Mutational analysis of a minibinder against a DUF2911 domain-containing protein

The target is a DUF2911 domain-containing protein from Cytophagales.

Target sequence: MKYFILLIFLASFTQIEAQTNGASYKMSSNTVDEMDIVIKYERLKLNGRDVWGTEIPYNMVWKPGITKPPVLTIDRAAEIGQTKLTAGSYSIFTIPGNRYWTVMITPESEVYDQEKVLTTLQVPVKSTPGKVEQMQFSINNYGYVIFAWDNIHWSFEIDPL

Starting binder sequence: DRRRKAQEQMDRAADLRRRFLEAGGLTEAEADVLPELLFSGDFENPELRAIVERVLGPDALDQ

In silico complex, binder last:
Amino acid sequence: MKYFILLIFLASFTQIEAQTNGASYKMSSNTVDEMDIVIKYERLKLNGRDVWGTEIPYNMVWKPGITKPPVLTIDRAAEIGQTKLTAGSYSIFTIPGNRYWTVMITPESEVYDQEKVLTTLQVPVKSTPGKVEQMQFSINNYGYVIFAWDNIHWSFEIDPL
Amino acid sequence: DRRRKAQEQMDRAADLRRRFLEAGGLTEAEADVLPELLFSGDFENPELRAIVERVLGPDALDQ
């Protein structure tokens, strides 16, 4: 009886933890000039919030997501922001701005370290009609990673070597 | 040229999104997936085409 009850609670607890610890992630992928590009990121919704310049301050480092930054994986060498990067996984951090964002590519890490930034890009902010409720990263057929959330979008190029 | 074509594709995605917002009639599930489908730029994607045809009409992607 006691061990059966314990097993039931462990199974229920494991199921609940899997449900709550099942991180809500999205993944986008594309192949450009035989290079596979994958971006994995946390789901993030507006939920009625006003995010730019308020919840997410301008001119401060922001990792897109809740706990972890997006992870960009390339299976071949590529140029990003005039820097050659080898095949591997990289983290994306940002500095939001009104007209431009700064995008920083680092070795894969959950924590931003400015001393480890591999390349930095300035990306122009474009308006998106309405509000994109769910934060999204996409990869188009020209090797652009596109961020869209709320009323803006921006992009940067991954150029296969 | 690649940069210009990528910008044109993103502009087309934004324009289609505007048209969807004006037309209305998206389900919650469709609204959640639509921005990714549009910005990925694969306008031959069957999921995207099905939504476009239902909401905007059968020739909407042809302008």
């Amino acid at each position: 009886m006691k061990y059966f009850i314990l097993l039931i609670f462990l199974a229920s607890f494991t199921q609940i933890e899997a449900q709550t610890n099942g991180a809500s992630y999205k993944m986008s992928s594309n192949t450009v000039d035989e290079m596979d590009i994958v971006i994995k990121y946390e789901r993030l919704k507006l939920n009625g919030r006003d995010v730019w310049g308020t919840e997410i301050p301008y001119n401060m480092v922001w990792k897109p997501g809740i706990t972890k930054p997006p992870v960009l994986t390339i299976d071949r060498a590529a140029e990003i922001g005039q820097t050659k990067l080898t095949a591997g996984s990289y983290s994306i951090f940002t500095i939001p701005g009104n007209r431009y964002w700064t995008v920083m590519i680092t070795p894969e890490s959950e924590v931003y370290d400015q001393e480890k930034v591999l390349t930095t890009l300035q990306v122009p902010v474009k308006s998106t009609p309405g509000k994109v409720e769910q934060m999204q990263f996409s990869i188009n057929n020209y090797g652009y990673v596109i961020f869209a959330w709320d009323n803006i979008h921006w992009s940067f190029e991954i150029d296969p070597l | 040229d690649r940069r210009r074509k990528a910008q044109e594709q993103m502009d087309r995605a934004a324009d289609l999104r505007r048209r969807f917002l004006e037309a209305g009639g998206l389900t919650e599930a469709e609204a959640d997936v639509l921005p990714e489908l549009l910005f990925s730029g694969d306008f031959e994607n069957p999921e995207l085409r099905a939504i476009v045809e239902r909401v905007l009409g059968p020739d909407a992607l042809d302008q």

All structures and effects described here come from computation, not from experiment.

The first mutant carries E36W. In the binder's second helix, E36 forms a salt bridge with target K26, a hydrogen bond with S28 and a backbone hydrogen bond with Q136. Once E36W is introduced, the binder is predicted to hold the target more loosely. Tryptophan keeps the hydrogen bonds and lies against target S138, but the salt bridge goes, and binder M10 and P35 part from target S155 and Q136, respectively. Its bulk may unsettle the surrounding packing.

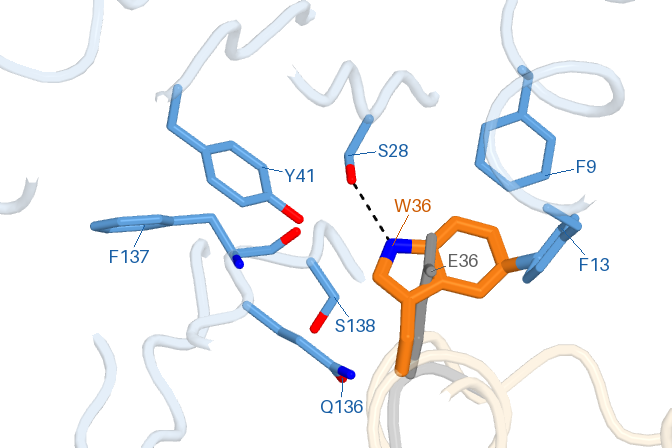
E36W near target S28, Q136 and S138, with the old side chain in gray, the new one in orange and target residues in blue. In every panel, a dashed line is a polar contact in that particular model; some don't hold up in repeat predictions, and the text doesn't count them.

D32W alters a residue of the same helix that makes a backbone hydrogen bond with target Q136. Due to this mutation, the modelled interaction is severely undermined. The tryptophan instead meets target K45, E133 and Q134, and binder P35 loses target Q136. A large aromatic ring probably suits this polar patch poorly.

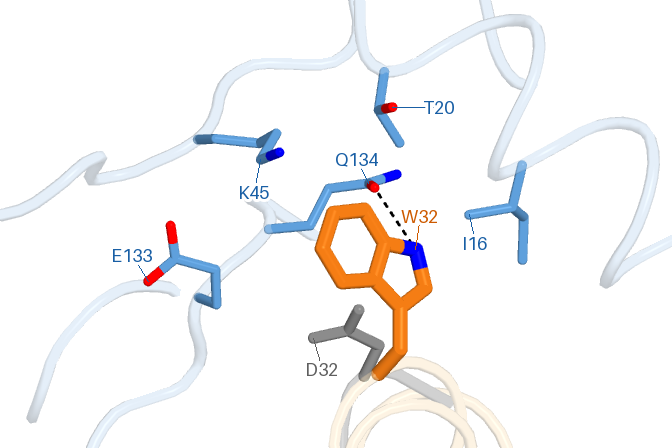
D32W near target K45, E133 and Q134, with the old binder laid onto the new pose.

R18Y replaces a first-helix arginine that rests on target P129. The mutant seems, in the model, to bind less strongly than the running best, still the starting design. Tyrosine touches the same proline, so the contacts do not explain the loss.

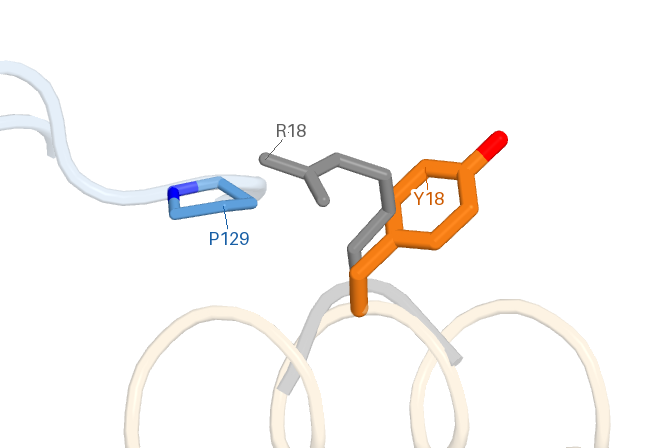
R18Y beside target P129.

F39M changes the second-helix phenylalanine that sits against target I146, A148 and H153. Its main predicted effect is to weaken the interaction greatly. The binder can no longer be placed reliably, which suggests that a flexible hydrophobic chain cannot stand in for the flat ring on these target strands.

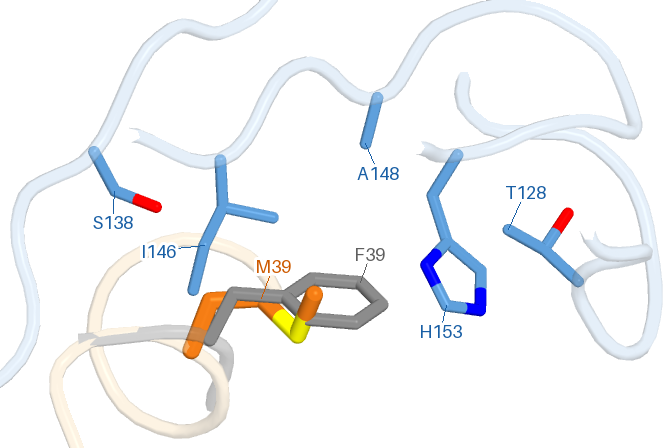
F39M with target I146, A148 and H153.

R3W and R17W come together in the first helix. R3 only grazes target Y144 and E157, whereas R17 hydrogen-bonds to the backbone of target P129 and K131 and touches V132. Once both are introduced, the binder is predicted to bind more tightly, and this mutant becomes the running best. W3 leans on target Y144, and W17 spreads over target T128, P129, G130 and V132. A broad ring plausibly suits a loop rich in small and nonpolar residues, but neither mutation can be credited alone.

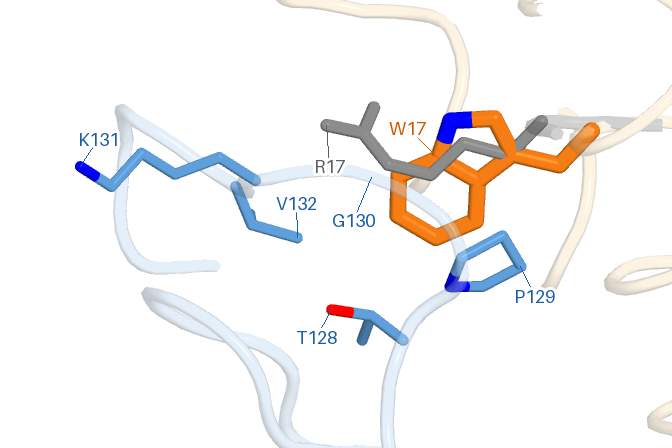
R17W with target residues T128 to V132.

A6R replaces a first-helix alanine tucked against target Y142 and Y144. Owing to this change, the computed interaction is badly undermined. No dependable bound arrangement emerges, probably because the space beside the tyrosines cannot accommodate a long, charged side chain.

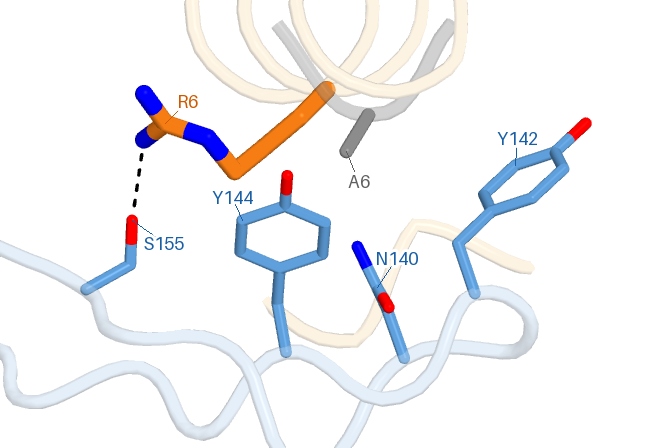
A6R with target N140, Y142, Y144 and S155.

The next mutant combines R2I and K5H. Both original residues touch target Y142, and R2 also hydrogen-bonds to its backbone and forms salt bridges with target D33, E157 and D159. It appears from the prediction that this mutant binds far less strongly than the running best. Its placement is uncertain. Removing a positive charge beside an acidic patch is a plausible cause, although K5H may contribute.

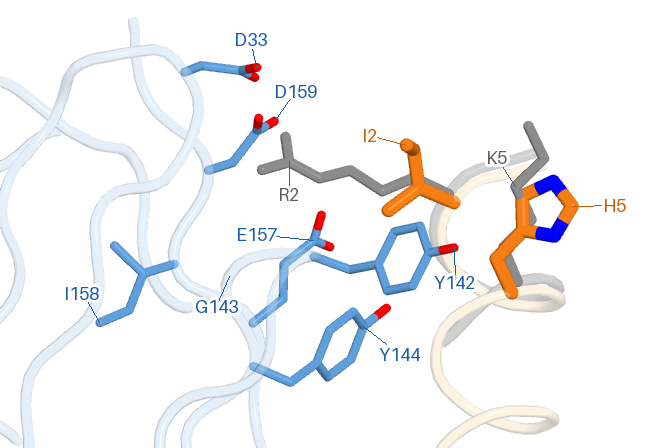
R2I and K5H with target D33, Y142, E157 and D159.

F39P returns to the phenylalanine that covers target I146, A148 and H153. The essential point is that it sharply weakens the predicted interaction. The model settles on no clear complex; proline removes the aromatic surface and may also distort the second helix.

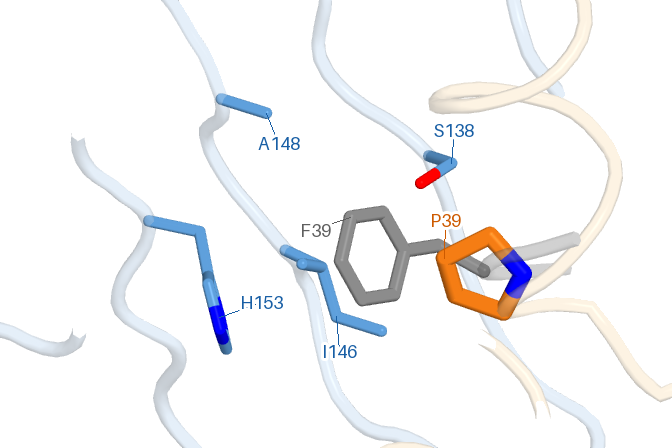
F39P laid onto the earlier design's pose, with target S138, I146, A148 and H153.

K5Y and F39L together alter the lysine on target Y142 and the ring on target I146, A148 and H153. With both in place, the binder is expected to bind much more loosely. New contacts cannot be assigned with confidence. The result fits a need for phenylalanine at binder position 39, though the mutations are not tested apart.

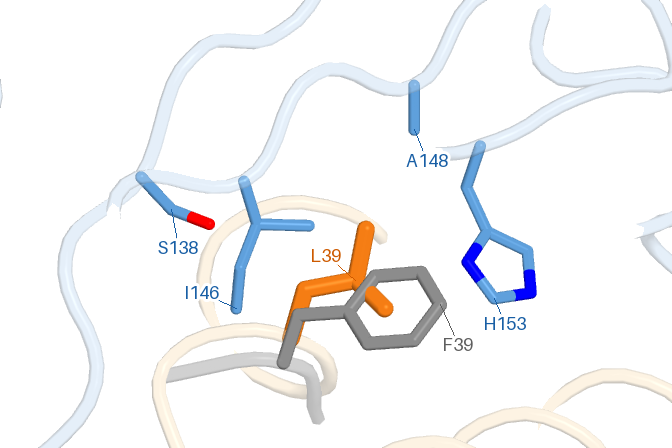
F39L with target S138, I146, A148 and H153.

K5Q and A6D change neighbours that both touch target Y142, with A6 also meeting target Y144. Due to this pair, the modelled interaction is greatly undermined. Q5 stays on target Y142, while D6 leaves it, keeps Y144 and hydrogen-bonds to target N140. The binder shifts, and its W17 comes away from target T128, P129 and G130. A charge in alanine's close-fitting site may drive the movement, but its effect is not isolated.

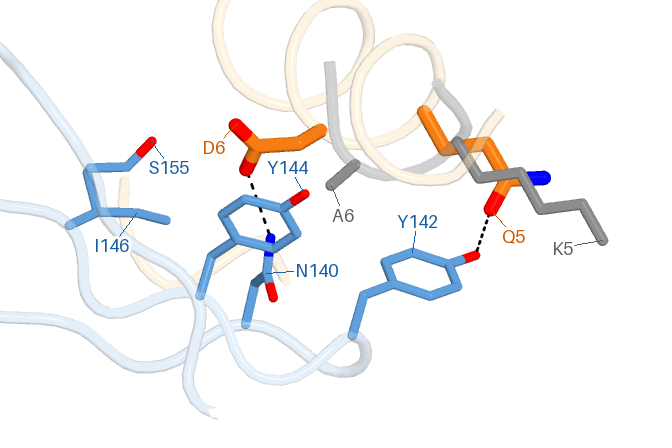
A6D and K5Q with target N140, Y142 and Y144.

M10N and P35D affect both helices, where M10 contacts target I146 and S155 and P35 contacts target V132. The mutant seems, by computation, to bind far less strongly than the running best. It has no reliable position on the target, perhaps because polar groups now face nonpolar side chains. Either mutation could be responsible.

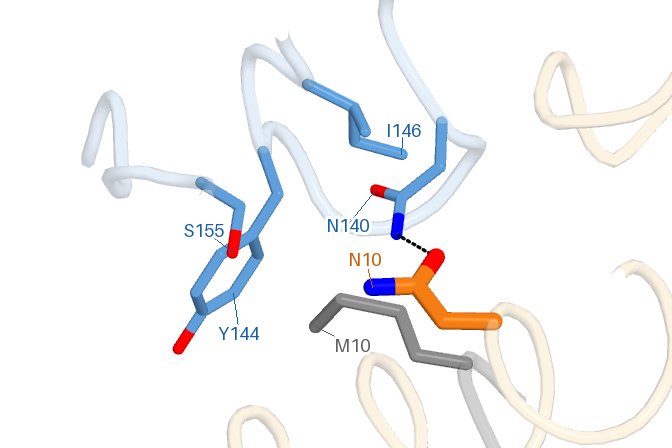
M10N with target Y144, I146 and S155.

A6W puts tryptophan in place of the alanine beside target Y142 and Y144. What stands out is a large weakening of the predicted interaction. W6 touches target N140, Y144, I146 and S155 and hydrogen-bonds to S155, but binder M10 loses target I146 and S155, and binder Q7 loses a hydrogen bond to target K126. The ring apparently gains its contacts by crowding out the methionine.

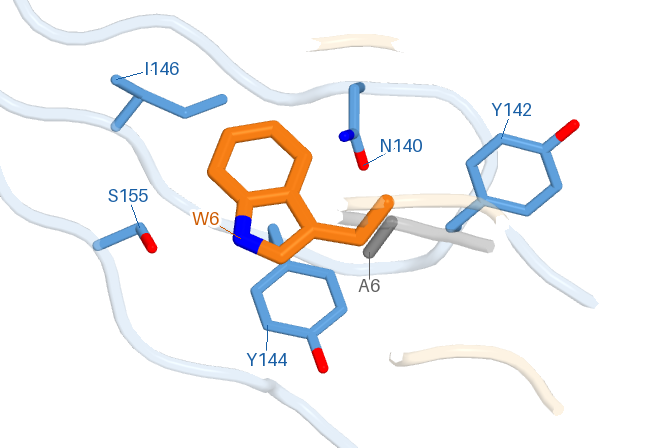
A6W with target N140, Y144, I146 and S155.

F39D exchanges the ring on target I146, A148 and H153 for a carboxylate. Once it is made, the modelled binder holds the target far more loosely. D39 hydrogen-bonds to target S138 and still touches I146, but reaches neither A148 nor H153. Among other rearrangements, binder W17 loses target T128 and G130. A polar bond seems a poor substitute for aromatic packing here.

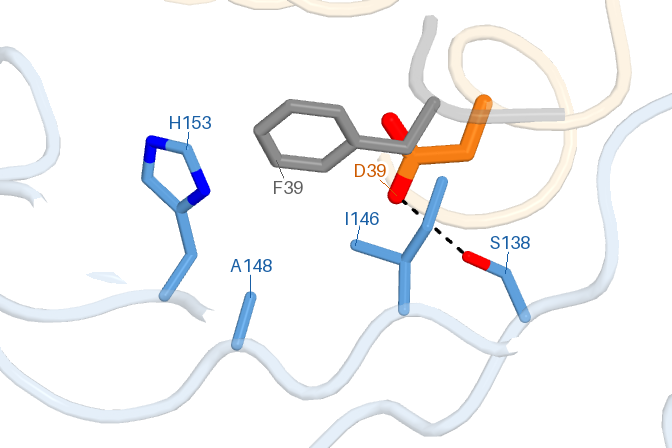
F39D with target S138, I146, A148 and H153.

Q9R replaces a first-helix glutamine that hydrogen-bonds to target N140 and lies against Y142. As a result, the predicted interaction is severely undermined. No trustworthy complex is obtained, and arginine may be too long or too highly charged for a site that accepts a neutral amide.

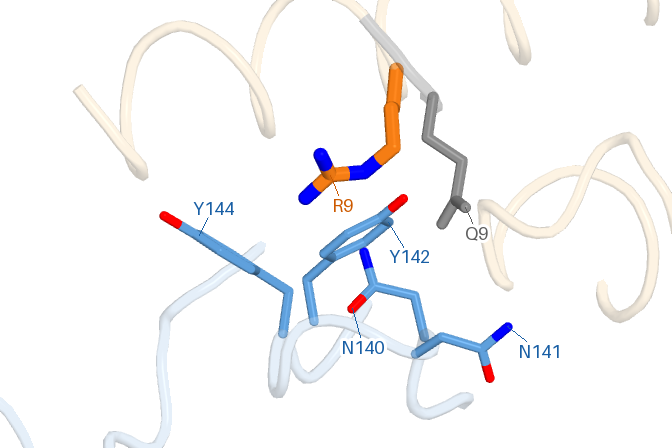
Q9R with target N140, N141, Y142 and Y144.

A14L enlarges a first-helix residue that touches target P129. This mutant seems, in the model, to bind more strongly than the running best, and it is carried forward. Leucine stays on the proline, while binder M10 trades target S155 for H153, and the hydrogen bonds from binder Q7 and Q9 to target K126 and N140 disappear. Fuller hydrophobic packing probably outweighs those losses.

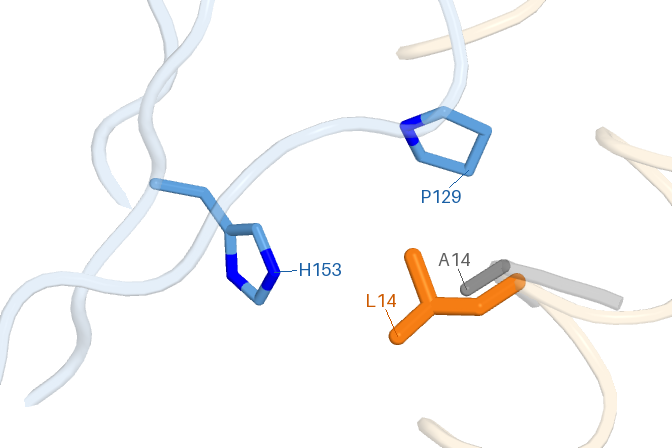
A14L with target P129 and H153.

E36K reverses the charge of the glutamate paired with target K26. The point to note is that it leaves the predicted interaction about the same, and it is not retained. Lysine keeps the backbone hydrogen bond to target Q136 and bonds to target S28 and the M27 backbone, while binder D32 gains hydrogen bonds to target Q134 and Q136. The salt bridge thus appears replaceable by other polar contacts.

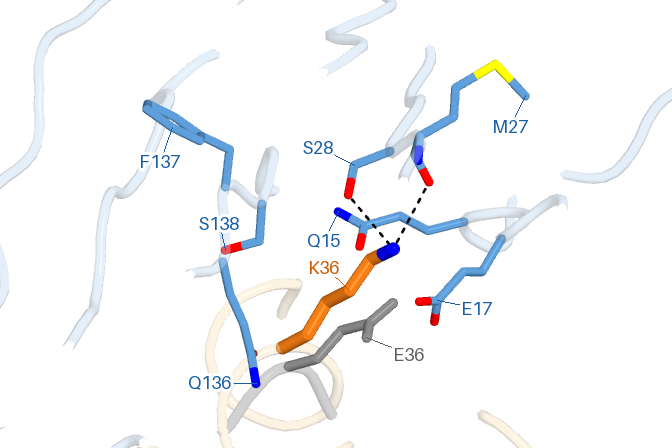
E36K with target M27, S28 and Q136.

R18E and L21I alter first-helix residues that both rest on target P129. Once they are introduced, the binder is predicted to bind much as before, and the running best stands. Both new residues keep the proline contact, and I21 also reaches target G130. A positive charge at binder position 18 seems unnecessary, at least in this pairing.

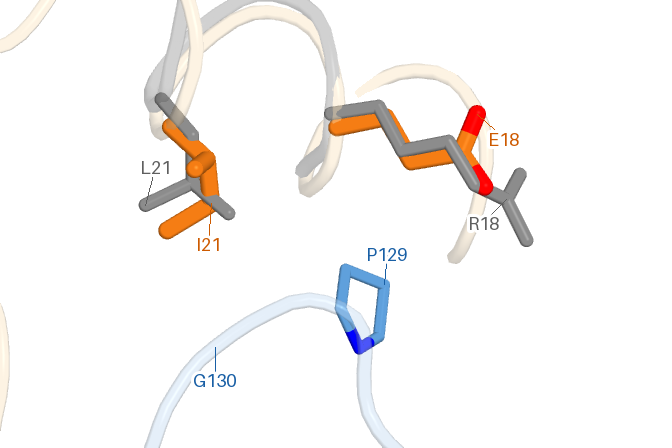
L21I and R18E with target P129 and G130.

F20S changes a first-helix phenylalanine that has no lasting contact with the target. Due to F20S, the computed interaction is reinforced, and the mutant becomes the running best. Serine makes no stable contact either. Binder L14 takes over target H153 from binder M10, while binder R2 loses its salt bridge to target D159 and binder P35 leaves target V132. The effect may be indirect, as these contacts do not readily explain it.

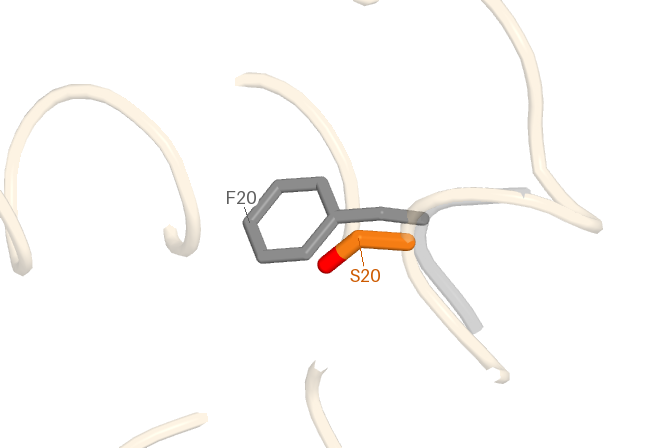
F20S, with no target residue near enough to be drawn.

A6P substitutes proline for the alanine against target Y142 and Y144. The mutant appears in the prediction to bind about as strongly as the running best, and it is not kept. Proline preserves the tyrosine contacts, although binder R2 loses its salt bridge to target D33. It is presumably tolerated because it is compact and nonpolar.

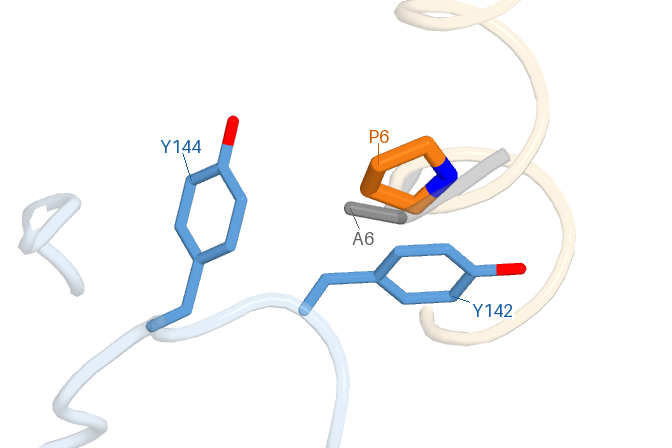
A6P with target Y142 and Y144.

The best design overall carries R3W, A14L, W17 in place of R17, and F20S. It is predicted to bind far better than the starting design, and its interface is modelled with confidence.

Final binder sequence: DRWRKAQEQMDRALDLWRRSLEAGGLTEAEADVLPELLFSGDFENPELRAIVERVLGPDALDQ

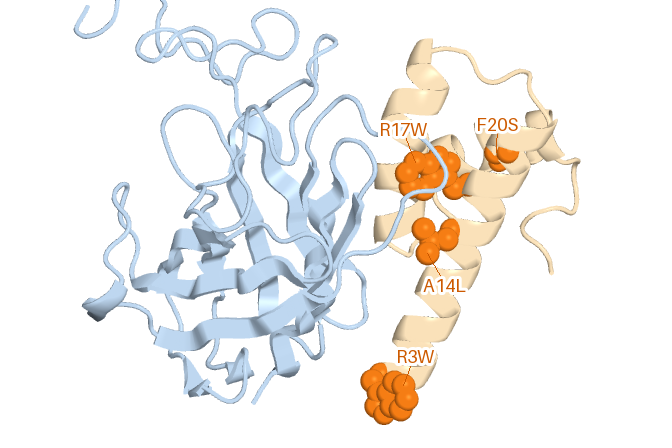
The whole final complex, with the target in pale blue, the binder in pale orange and side chains that differ from the start as orange spheres.

Taken together, the predictions favor a binder that covers the target's strand surface around I146, its tyrosines Y142 and Y144, and its loop from T128 to V132. On the strands they favor phenylalanine at binder position 39, where every replacement fares far worse, and probably methionine at position 10. Beside the tyrosines they favor a compact nonpolar residue at binder position 6 and glutamine at position 9, which in the final model hydrogen-bonds to target N141. Binder R2, paired with target D33, and binder K5 also seem worth keeping, although they are changed only in combinations. Against the loop, the preference is for larger hydrophobic side chains: leucine at binder position 14 and tryptophan at 17, the latter tested only alongside tryptophan at 3. Away from the interface, serine is preferred to phenylalanine at binder position 20.

Binder position 36 accepts a long polar side chain of either charge. The predictions argue against large aromatic residues at binder positions 18, 32 and 36, bulk or charge at 6, arginine at 9, and polar replacements at 10 and 35 together. They favor a larger side chain only where it fits the existing packing, since new contacts alone do not ensure tighter predicted binding.